# An antibody Fv on the sheet surface of a plant WH1 domain

The binder covered a surface of strands and loops, rich in aromatic side chains, on a WH1 domain-containing protein from flowering plants (Mesangiospermae). Every structure and binding outcome here came from computation, not experiment.

Target sequence: MPPPPPTNGGKLTPNLAMDAEGTRLLNLTVLQRLDPAVEDILITAAHVTLYDFNIDLNQWSRKDVEGSLFVVKRNTQPRFQFIVMNRRNTDNLVEDLLSDFEYELQPPYLLYRNAAQEVNGIWFYNQQDCDAVANLFGRILNAYARVPPKAKVPSTKRFFSPRLYMGVVLIDLC

Starting Fv: VH: EVQLQQSGPELEKPGASVKISCKASGYTLGTFIFNWVKQSNGKSLEWIGNISNSNGATSYNQKFKGRATLTVDKSSSTAYMQLKSLTSEDSAVYYCARDLGPNPALAYWGQGTTLTVSS VL: DIQMTQSPASLSASVGETVTITCRASKNIDDELAWYQQKQGKSPQLLVYNADFLAEGVPSRFSGSGSGTQFSLKINSLQPEDFGSYYCQHYYDVPYTFGGGTKLEIK

Here is the predicted structure of the unmutated complex.
Amino acid sequence: MPPPPPTNGGKLTPNLAMDAEGTRLLNLTVLQRLDPAVEDILITAAHVTLYDFNIDLNQWSRKDVEGSLFVVKRNTQPRFQFIVMNRRNTDNLVEDLLSDFEYELQPPYLLYRNAAQEVNGIWFYNQQDCDAVANLFGRILNAYARVPPKAKVPSTKRFFSPRLYMGVVLIDLC
Amino acid sequence: EVQLQQSGPELEKPGASVKISCKASGYTLGTFIFNWVKQSNGKSLEWIGNISNSNGATSYNQKFKGRATLTVDKSSSTAYMQLKSLTSEDSAVYYCARDLGPNPALAYWGQGTTLTVSS
Amino acid sequence: DIQMTQSPASLSASVGETVTITCRASKNIDDELAWYQQKQGKSPQLLVYNADFLAEGVPSRFSGSGSGTQFSLKINSLQPEDFGSYYCQHYYDVPYTFGGGTKLEIK
Repeated sequence: MPPPPPTNGGKLTPNLAMDAEGTRLLNLTVLQRLDPAVEDILITAAHVTLYDFNIDLNQWSRKDVEGSLFVVKRNTQPRFQFIVMNRRNTDNLVEDLLSDFEYELQPPYLLYRNAAQEVNGIWFYNQQDCDAVANLFGRILNAYARVPPKAKVPSTKRFFSPRLYMGVVLIDLC
Repeated sequence: EVQLQQSGPELEKPGASVKISCKASGYTLGTFIFNWVKQSNGKSLEWIGNISNSNGATSYNQKFKGRATLTVDKSSSTAYMQLKSLTSEDSAVYYCARDLGPNPALAYWGQGTTLTVSS
Repeated sequence: DIQMTQSPASLSASVGETVTITCRASKNIDDELAWYQQKQGKSPQLLVYNADFLAEGVPSRFSGSGSGTQFSLKINSLQPEDFGSYYCQHYYDVPYTFGGGTKLEIK
């Protein structure tokens, strides 16, 4: 009979950390099946609902997009995206996190302007997810500001390997 | 941080007009709506109207229509409320507030502007 | 105009008690109702939107409930900082009217 593990104040539920990492790896497999360029999930928000802003009518409305949000790193351009795996229909939301991405934290909402210049709002069921995603967006954008411009060449299919500063992105690239 | 800074206290005579300003800061996208609220006797709250920061579209409480005029200057991020034909019943604290964008609830409030109308 | 009838107008309670404030709309407003707290000499602050969602930073001892015409704000385990005035507001149709307020005082 093996001795029990040390129990001084710390109680570990041995399967909880495994379940979280296992779930992350399963989600990564699903995302890679849809987009083979996806390399890693940087953050997950379990439940979000999307809104869009109609500039001509000056009004917000709900989008038919609701589900789990994943911020991902990719091995081709664009190197960073966020994806909402849509529970409402088969059309997932995919947004590029380029250097000119604009966002604004208005809890429980995260507002953003996408590459097509559309303004959307993300409602987060869990407020901590809203703060965490906004923080990660800021770190990704700051990393772009510190990367020296590449010499000219336009490219449609390249690994992009910029120098990025501390955090998840820096570790993954170096 | 979203902040709303209102202009200072006003003292006016009956029949005069007043214009109160509200400067917004701490936002990037500007898709919110300014709202104006009157508080009488430190108690009663009345919605006066609102104005879109995006395109200047207005809605008014009928009680104030014709006397209150809402405008916005996007270049300075400042909303204005003008109230004319003042009476002593207009003595109150006036707030600007803004919504969350996708939701009309008033998440951010200015510090308030006290208006005193006396002969 | 949609009228918001708020009750009680005033309420005395001790720290640690649970209190409930109610708001009735004169017509169906679905869940388009907010609750605000105003401390003496300060601006109102948003507590609840869409009837039952807490605004950022609002303690979990606050909860909102209701739909249609009947709404409640409940404060469990009352704290010293919870004393002040409370207002409901609908945003179903213009004008976005407020309730008459409830002054919550320490007993």

Numbering ran sequentially along each chain. The heavy-chain CDR-H1 lay against target E104, L111 and W60, CDR-H2 met target N58, and CDR-H3 covered target Y109. The light chain reached target P107, P108 and W123. Each design was built on the best one so far, called the baseline, and compared with it.

## The heavy-chain loops and the light-chain edge

The first design carried heavy-chain L100S, replacing a CDR-H3 leucine that rested against target Y109. It was expected to weaken the complex greatly, and the Fv could no longer be placed reliably. A small, polar serine probably left the tyrosine ring without a nonpolar partner.

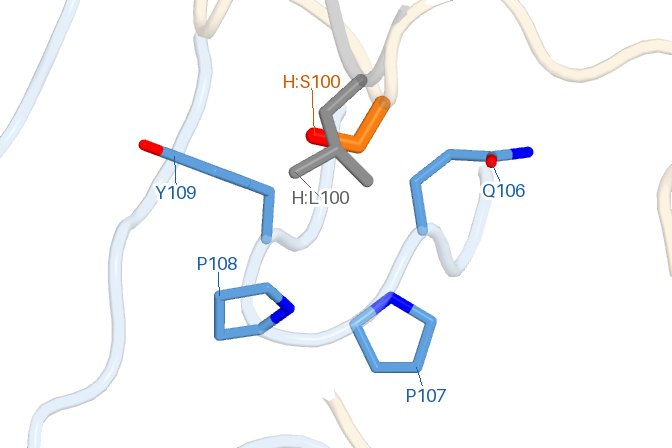
Heavy-chain L100S, laid onto the earlier pose near target P108 and Y109, with the old side chain gray, the new one orange and target residues blue. Throughout, dashed lines are the polar contacts of just the one model drawn; only those that persist from model to model count as bonds in the text.

Heavy-chain L29F replaced a CDR-H1 leucine that touched target E104, L111, Y112 and R113. Against the target, this variant was predicted to perform better than the baseline. The phenylalanine kept those contacts and a backbone hydrogen bond to E104, and also reached target E102, Y103 and V119. The broad ring probably covered this patch more completely. L29F was carried forward.

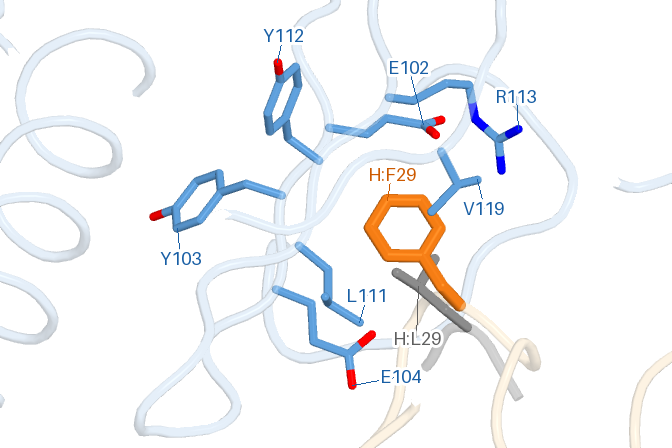
Heavy-chain L29F among target E102, Y103, E104, L111, Y112, R113 and V119.

Light-chain F53R replaced a CDR-L2 ring lying against target W123 and Y125. Applied to the baseline, it yielded a looser predicted binder. Arginine still touched both residues, but a flexible, charged side chain may have suited these aromatic neighbours less well.

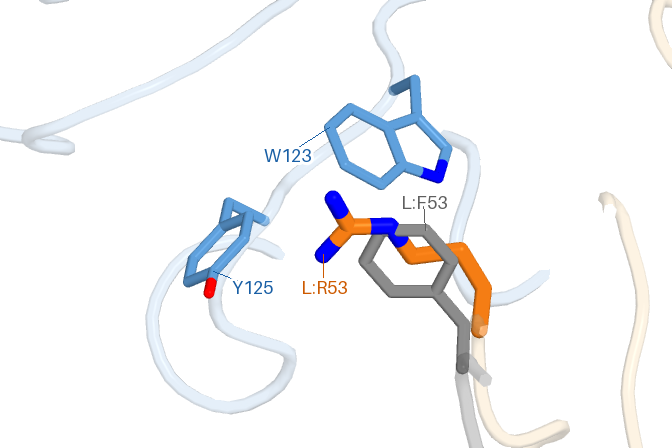
Light-chain F53R beside target W123 and Y125.

Heavy-chain L100F returned to the leucine on target Y109. This replacement was expected to strengthen the complex. The ring contacted target P108 as well as Y109. Nearby, the heavy-chain G101 backbone gained hydrogen bonds to target W60 and Q106, and heavy-chain N103 gained one to Y109. Taken with the serine result, this suggested a site that rewarded a broad nonpolar face. L100F joined L29F in the baseline.

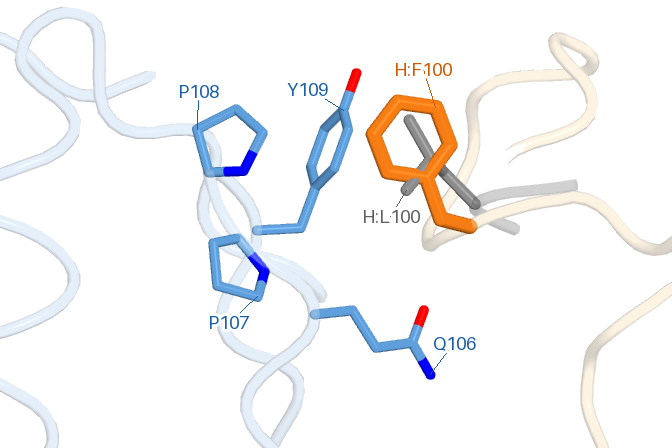
Heavy-chain L100F with target Q106, P107, P108 and Y109.

## Around CDR-H3 and CDR-L2

Heavy-chain S52I/G101L/N103R was combined with light-chain Y49A. Heavy-chain S52 had grazed target N58, while G101 and N103 made the hydrogen bonds just described. Light-chain Y49, a framework residue, had touched target P108 and hydrogen-bonded to W123. The variant's predicted performance fell far below the baseline, with no dependable binding arrangement. This design alone could not show which replacement was responsible.

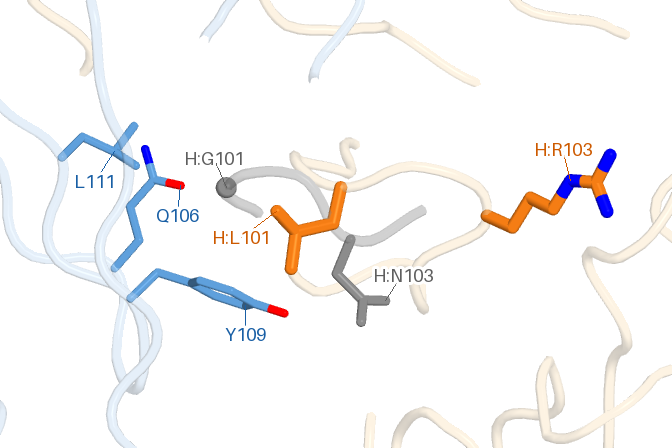
Heavy-chain G101L/N103R, laid onto the earlier pose near target Q106, Y109 and L111.

Another design joined heavy-chain N103F to light-chain Y49F/L54A/E56L. Besides heavy-chain N103 and light-chain Y49, it altered light-chain L54, at the fringe of target Q127, and light-chain E56, against target P107. Together these yielded a much looser predicted binder, whose position was uncertain. Both phenylalanines removed hydrogen-bonding groups, a plausible cost that was not tested separately.

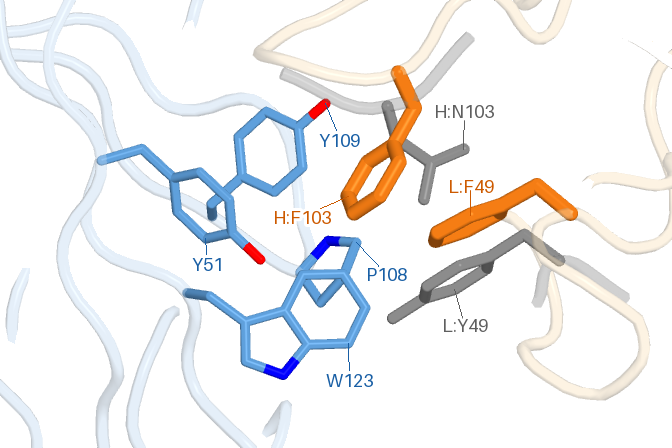
Light-chain Y49F and heavy-chain N103F with target Y51, P108, Y109 and W123.

## Along CDR-H1 and into CDR-H3

Heavy-chain G26M replaced a glycine that only brushed target E104. It was expected to leave the complex about as strong as before. Methionine made similarly marginal contact, so its extra bulk apparently found little to cover. The baseline was kept.

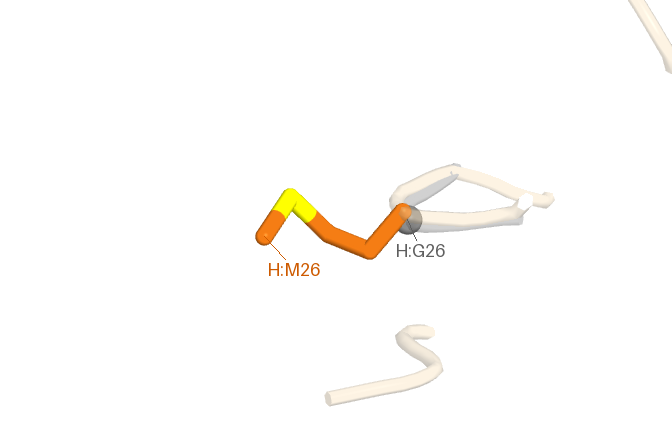
Heavy-chain G26M, with no target residue close enough to be drawn.

Heavy-chain T31V replaced a threonine lying against target F53, W60 and V119. In the prediction, it performed far worse than the baseline. Valine retained target F53 and W60, but both it and heavy-chain F29 lost target V119. Exchanging a hydroxyl for a methyl may have shifted the loop in this background, though the contacts hardly explained so large a drop.

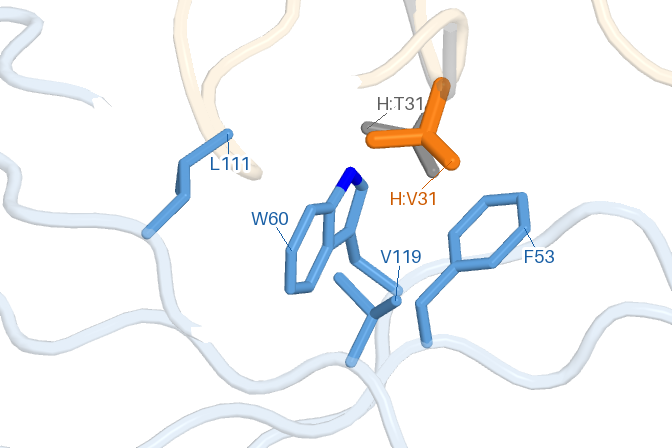
Heavy-chain T31V with target F53, W60, L111 and V119.

Heavy-chain F29M/F100R/P102S/N103K altered the ring on the target L111 patch, the ring on target P108 and Y109, a proline against target Y51, W60 and Y109, and the asparagine bonded to Y109. The set yielded a far looser predicted binder with no trustworthy placement. Lost nonpolar surface and added positive charge could both have contributed.

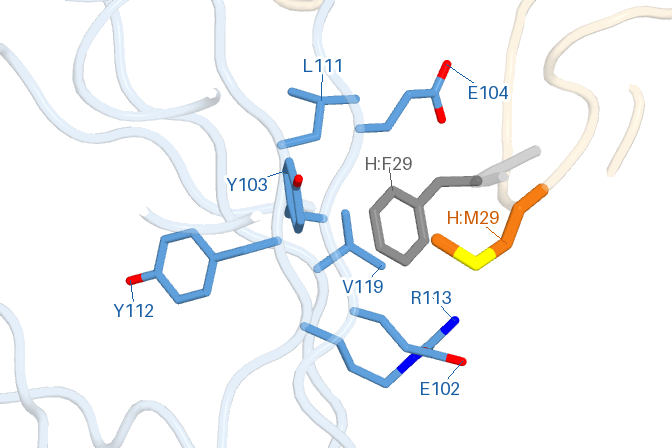
Heavy-chain F29M, laid onto the earlier pose near target E104, L111, R113 and V119.

Heavy-chain Y108K replaced a tyrosine in only light contact with target Q106. It was expected to weaken the complex. Lysine made no lasting contact with the target. So little was lost directly that the tyrosine may have mattered more in supporting CDR-H3.

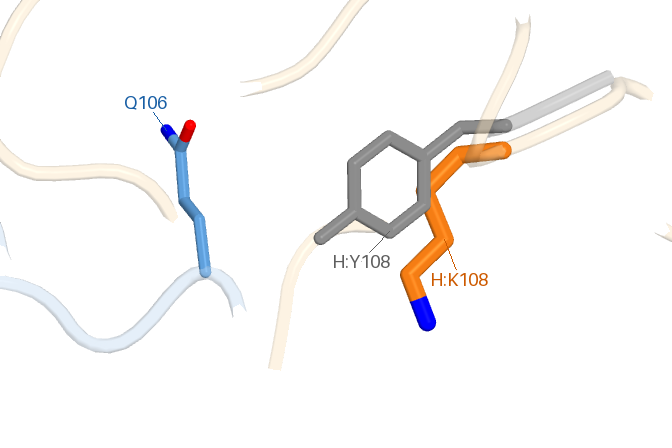
Heavy-chain Y108K near target Q106.

Heavy-chain Y27N/S52G/F100A/G101Y changed marginal contacts with target E104 and N58, the ring on target P108 and Y109, and the glycine bonded to target W60 and Q106. Its predicted performance was far poorer than the baseline's, and its placement was unreliable. Removing the ring and enlarging the glycine were both possible causes.

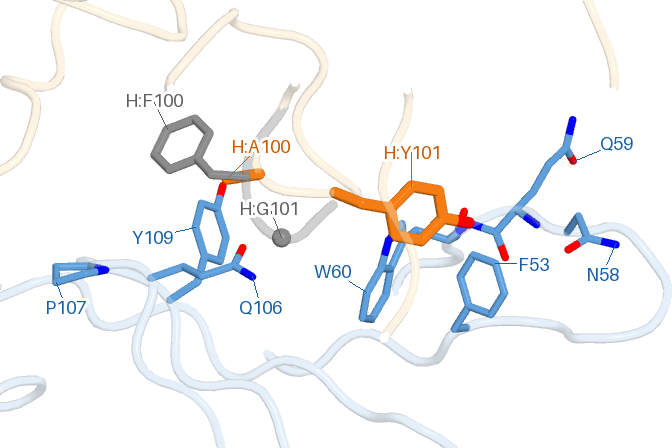
Heavy-chain G101Y/F100A, laid onto the earlier pose near target W60, Q106, P107 and Y109.

Heavy-chain F29I replaced the ring that spanned target E102 to E104, L111 to R113, and V119. It yielded a looser predicted binder. Isoleucine kept the backbone hydrogen bond but touched only target E104, L111 and V119. Like the original leucine, it seemed too compact to cover the patch.

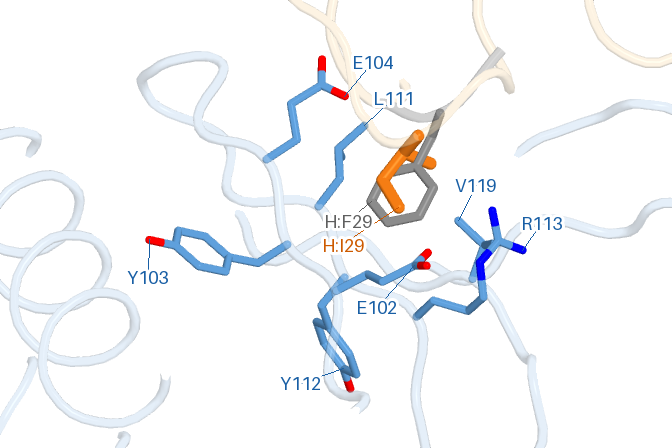
Heavy-chain F29I among target E102, Y103, E104, L111, Y112, R113 and V119.

Heavy-chain G101L, on its own, replaced the glycine whose backbone bonded to target W60 and Q106. It was expected to weaken the complex severely, and no credible arrangement emerged. Glycine fits tight spaces and adopts backbone angles that other residues resist, so leucine probably crowded the target or distorted the loop. This replacement could by itself have accounted for the earlier result with G101L in combination.

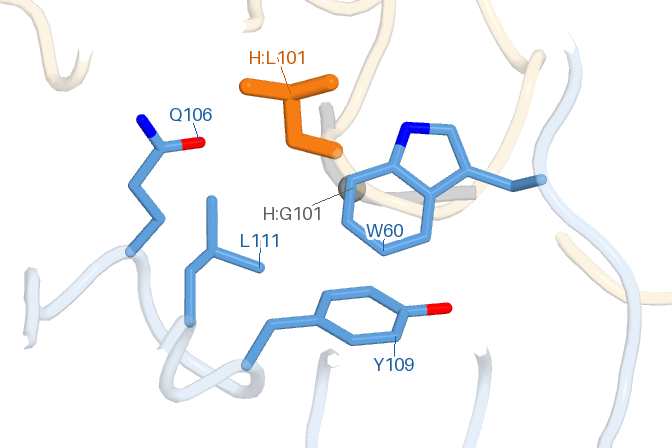
Heavy-chain G101L with target W60, Q106, Y109 and L111.

Heavy-chain F29H/F100V/G101R/N103F changed the rings on target L111 and Y109, along with the hydrogen-bonding glycine and asparagine. Against the target, it was predicted to do far worse than the baseline and could not be positioned with confidence. The result was consistent with a need for glycine at heavy-chain position 101, but did not isolate it.

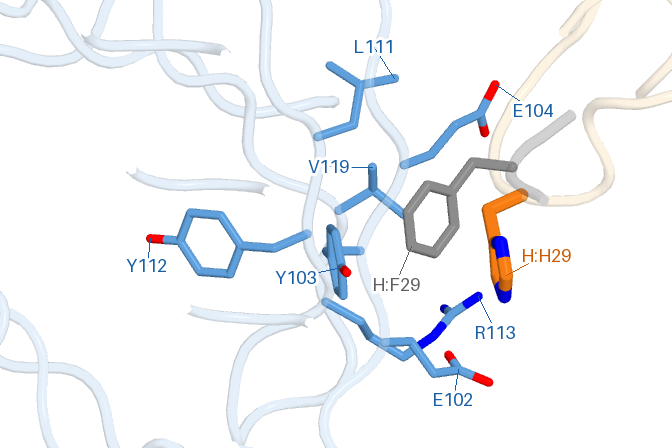
Heavy-chain F29H, laid onto the earlier pose near target E104, L111, R113 and V119.

## The light-chain contacts and CDR-H1

Light-chain Y49W replaced the tyrosine that touched target P108 and hydrogen-bonded to W123. It yielded a much looser predicted binder. Tryptophan contacted target P108, Y109 and W123, but the hydrogen bond disappeared. So did the bond from heavy-chain N103 to target Y109 and the contact of light-chain F53 with target Y125. The larger ring probably displaced its neighbours while giving up a useful hydroxyl.

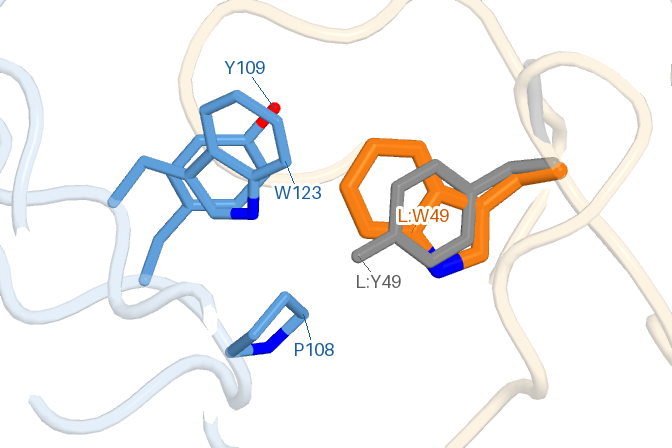
Light-chain Y49W with target P108, Y109 and W123.

Heavy-chain T28I/T31V/I33K was combined with light-chain E56T. Heavy-chain T28 had touched target E104 and bonded to it through the backbone, T31 had lain on target F53, W60 and V119, and I33 had made no persistent target contact. Light-chain E56 had rested against target P107. The combination was expected to strengthen the complex, and it was carried forward.

Heavy-chain I28 kept the E104 contacts, K33 stayed clear of the target, and V31 touched target F53 and W60, with a backbone hydrogen bond to the latter. Light-chain T56 kept P107 and, like the light-chain L54 backbone, hydrogen-bonded to target Q127. Heavy-chain Y108 bonded to target Q106, while heavy-chain R98 and G101 lost their bonds to it and N103 lost its bond to target Y109. No single replacement could take the credit. Since T31V alone had fared badly, its effect apparently depended on, or was outweighed by, the others.

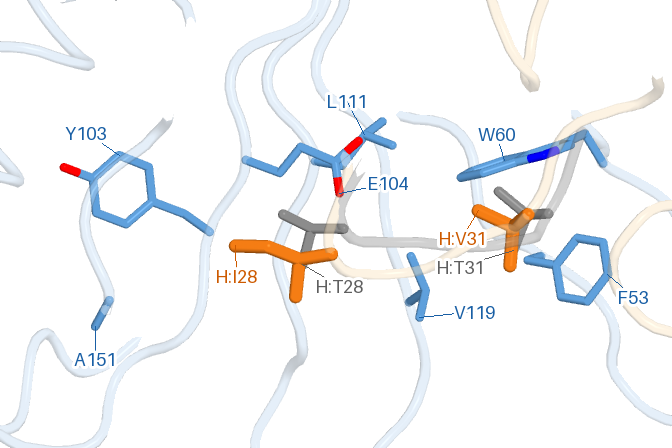
Heavy-chain T31V/T28I with target F53, W60, E104, L111 and V119.

## The resulting interface

The best design overall carried heavy-chain T28I/L29F/T31V/I33K/F100 in place of the starting residues, the last of these from L100F, together with light-chain E56T. It was predicted to bind far better than the starting Fv, with a confidently modelled interface.

Final Fv: VH: EVQLQQSGPELEKPGASVKISCKASGYIFGVFKFNWVKQSNGKSLEWIGNISNSNGATSYNQKFKGRATLTVDKSSSTAYMQLKSLTSEDSAVYYCARDFGPNPALAYWGQGTTLTVSS VL: DIQMTQSPASLSASVGETVTITCRASKNIDDELAWYQQKQGKSPQLLVYNADFLATGVPSRFSGSGSGTQFSLKINSLQPEDFGSYYCQHYYDVPYTFGGGTKLEIK

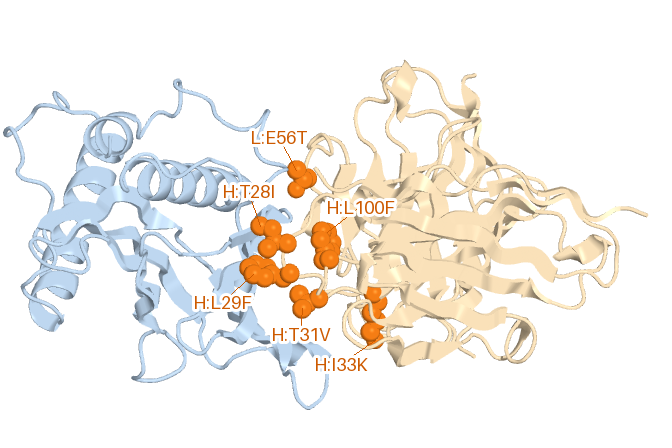
The whole final complex, with the target pale blue, the binder pale orange and side chains that differ from the start as orange spheres.

The predictions favored phenylalanine at heavy-chain position 29, covering the target patch around E104, L111 and V119, and at heavy-chain position 100, against target P108 and Y109. They favored glycine at heavy-chain position 101, next to the proline that met target Y51, W60, Y109 and L111. On the light chain, they preferred Y49, with its hydroxyl available to target W123, and an aromatic F53 against target W123 and Y125. Polar contacts with target N58, Q106 and Q127 completed the interface, although the Q127 contacts were supported only in combination.

The changes to avoid were smaller side chains at heavy-chain positions 29 and 100, bulk at heavy-chain 101 or light-chain 49, positive charge at light-chain 53 or heavy-chain 108, and heavy-chain T31V without its accompanying replacements.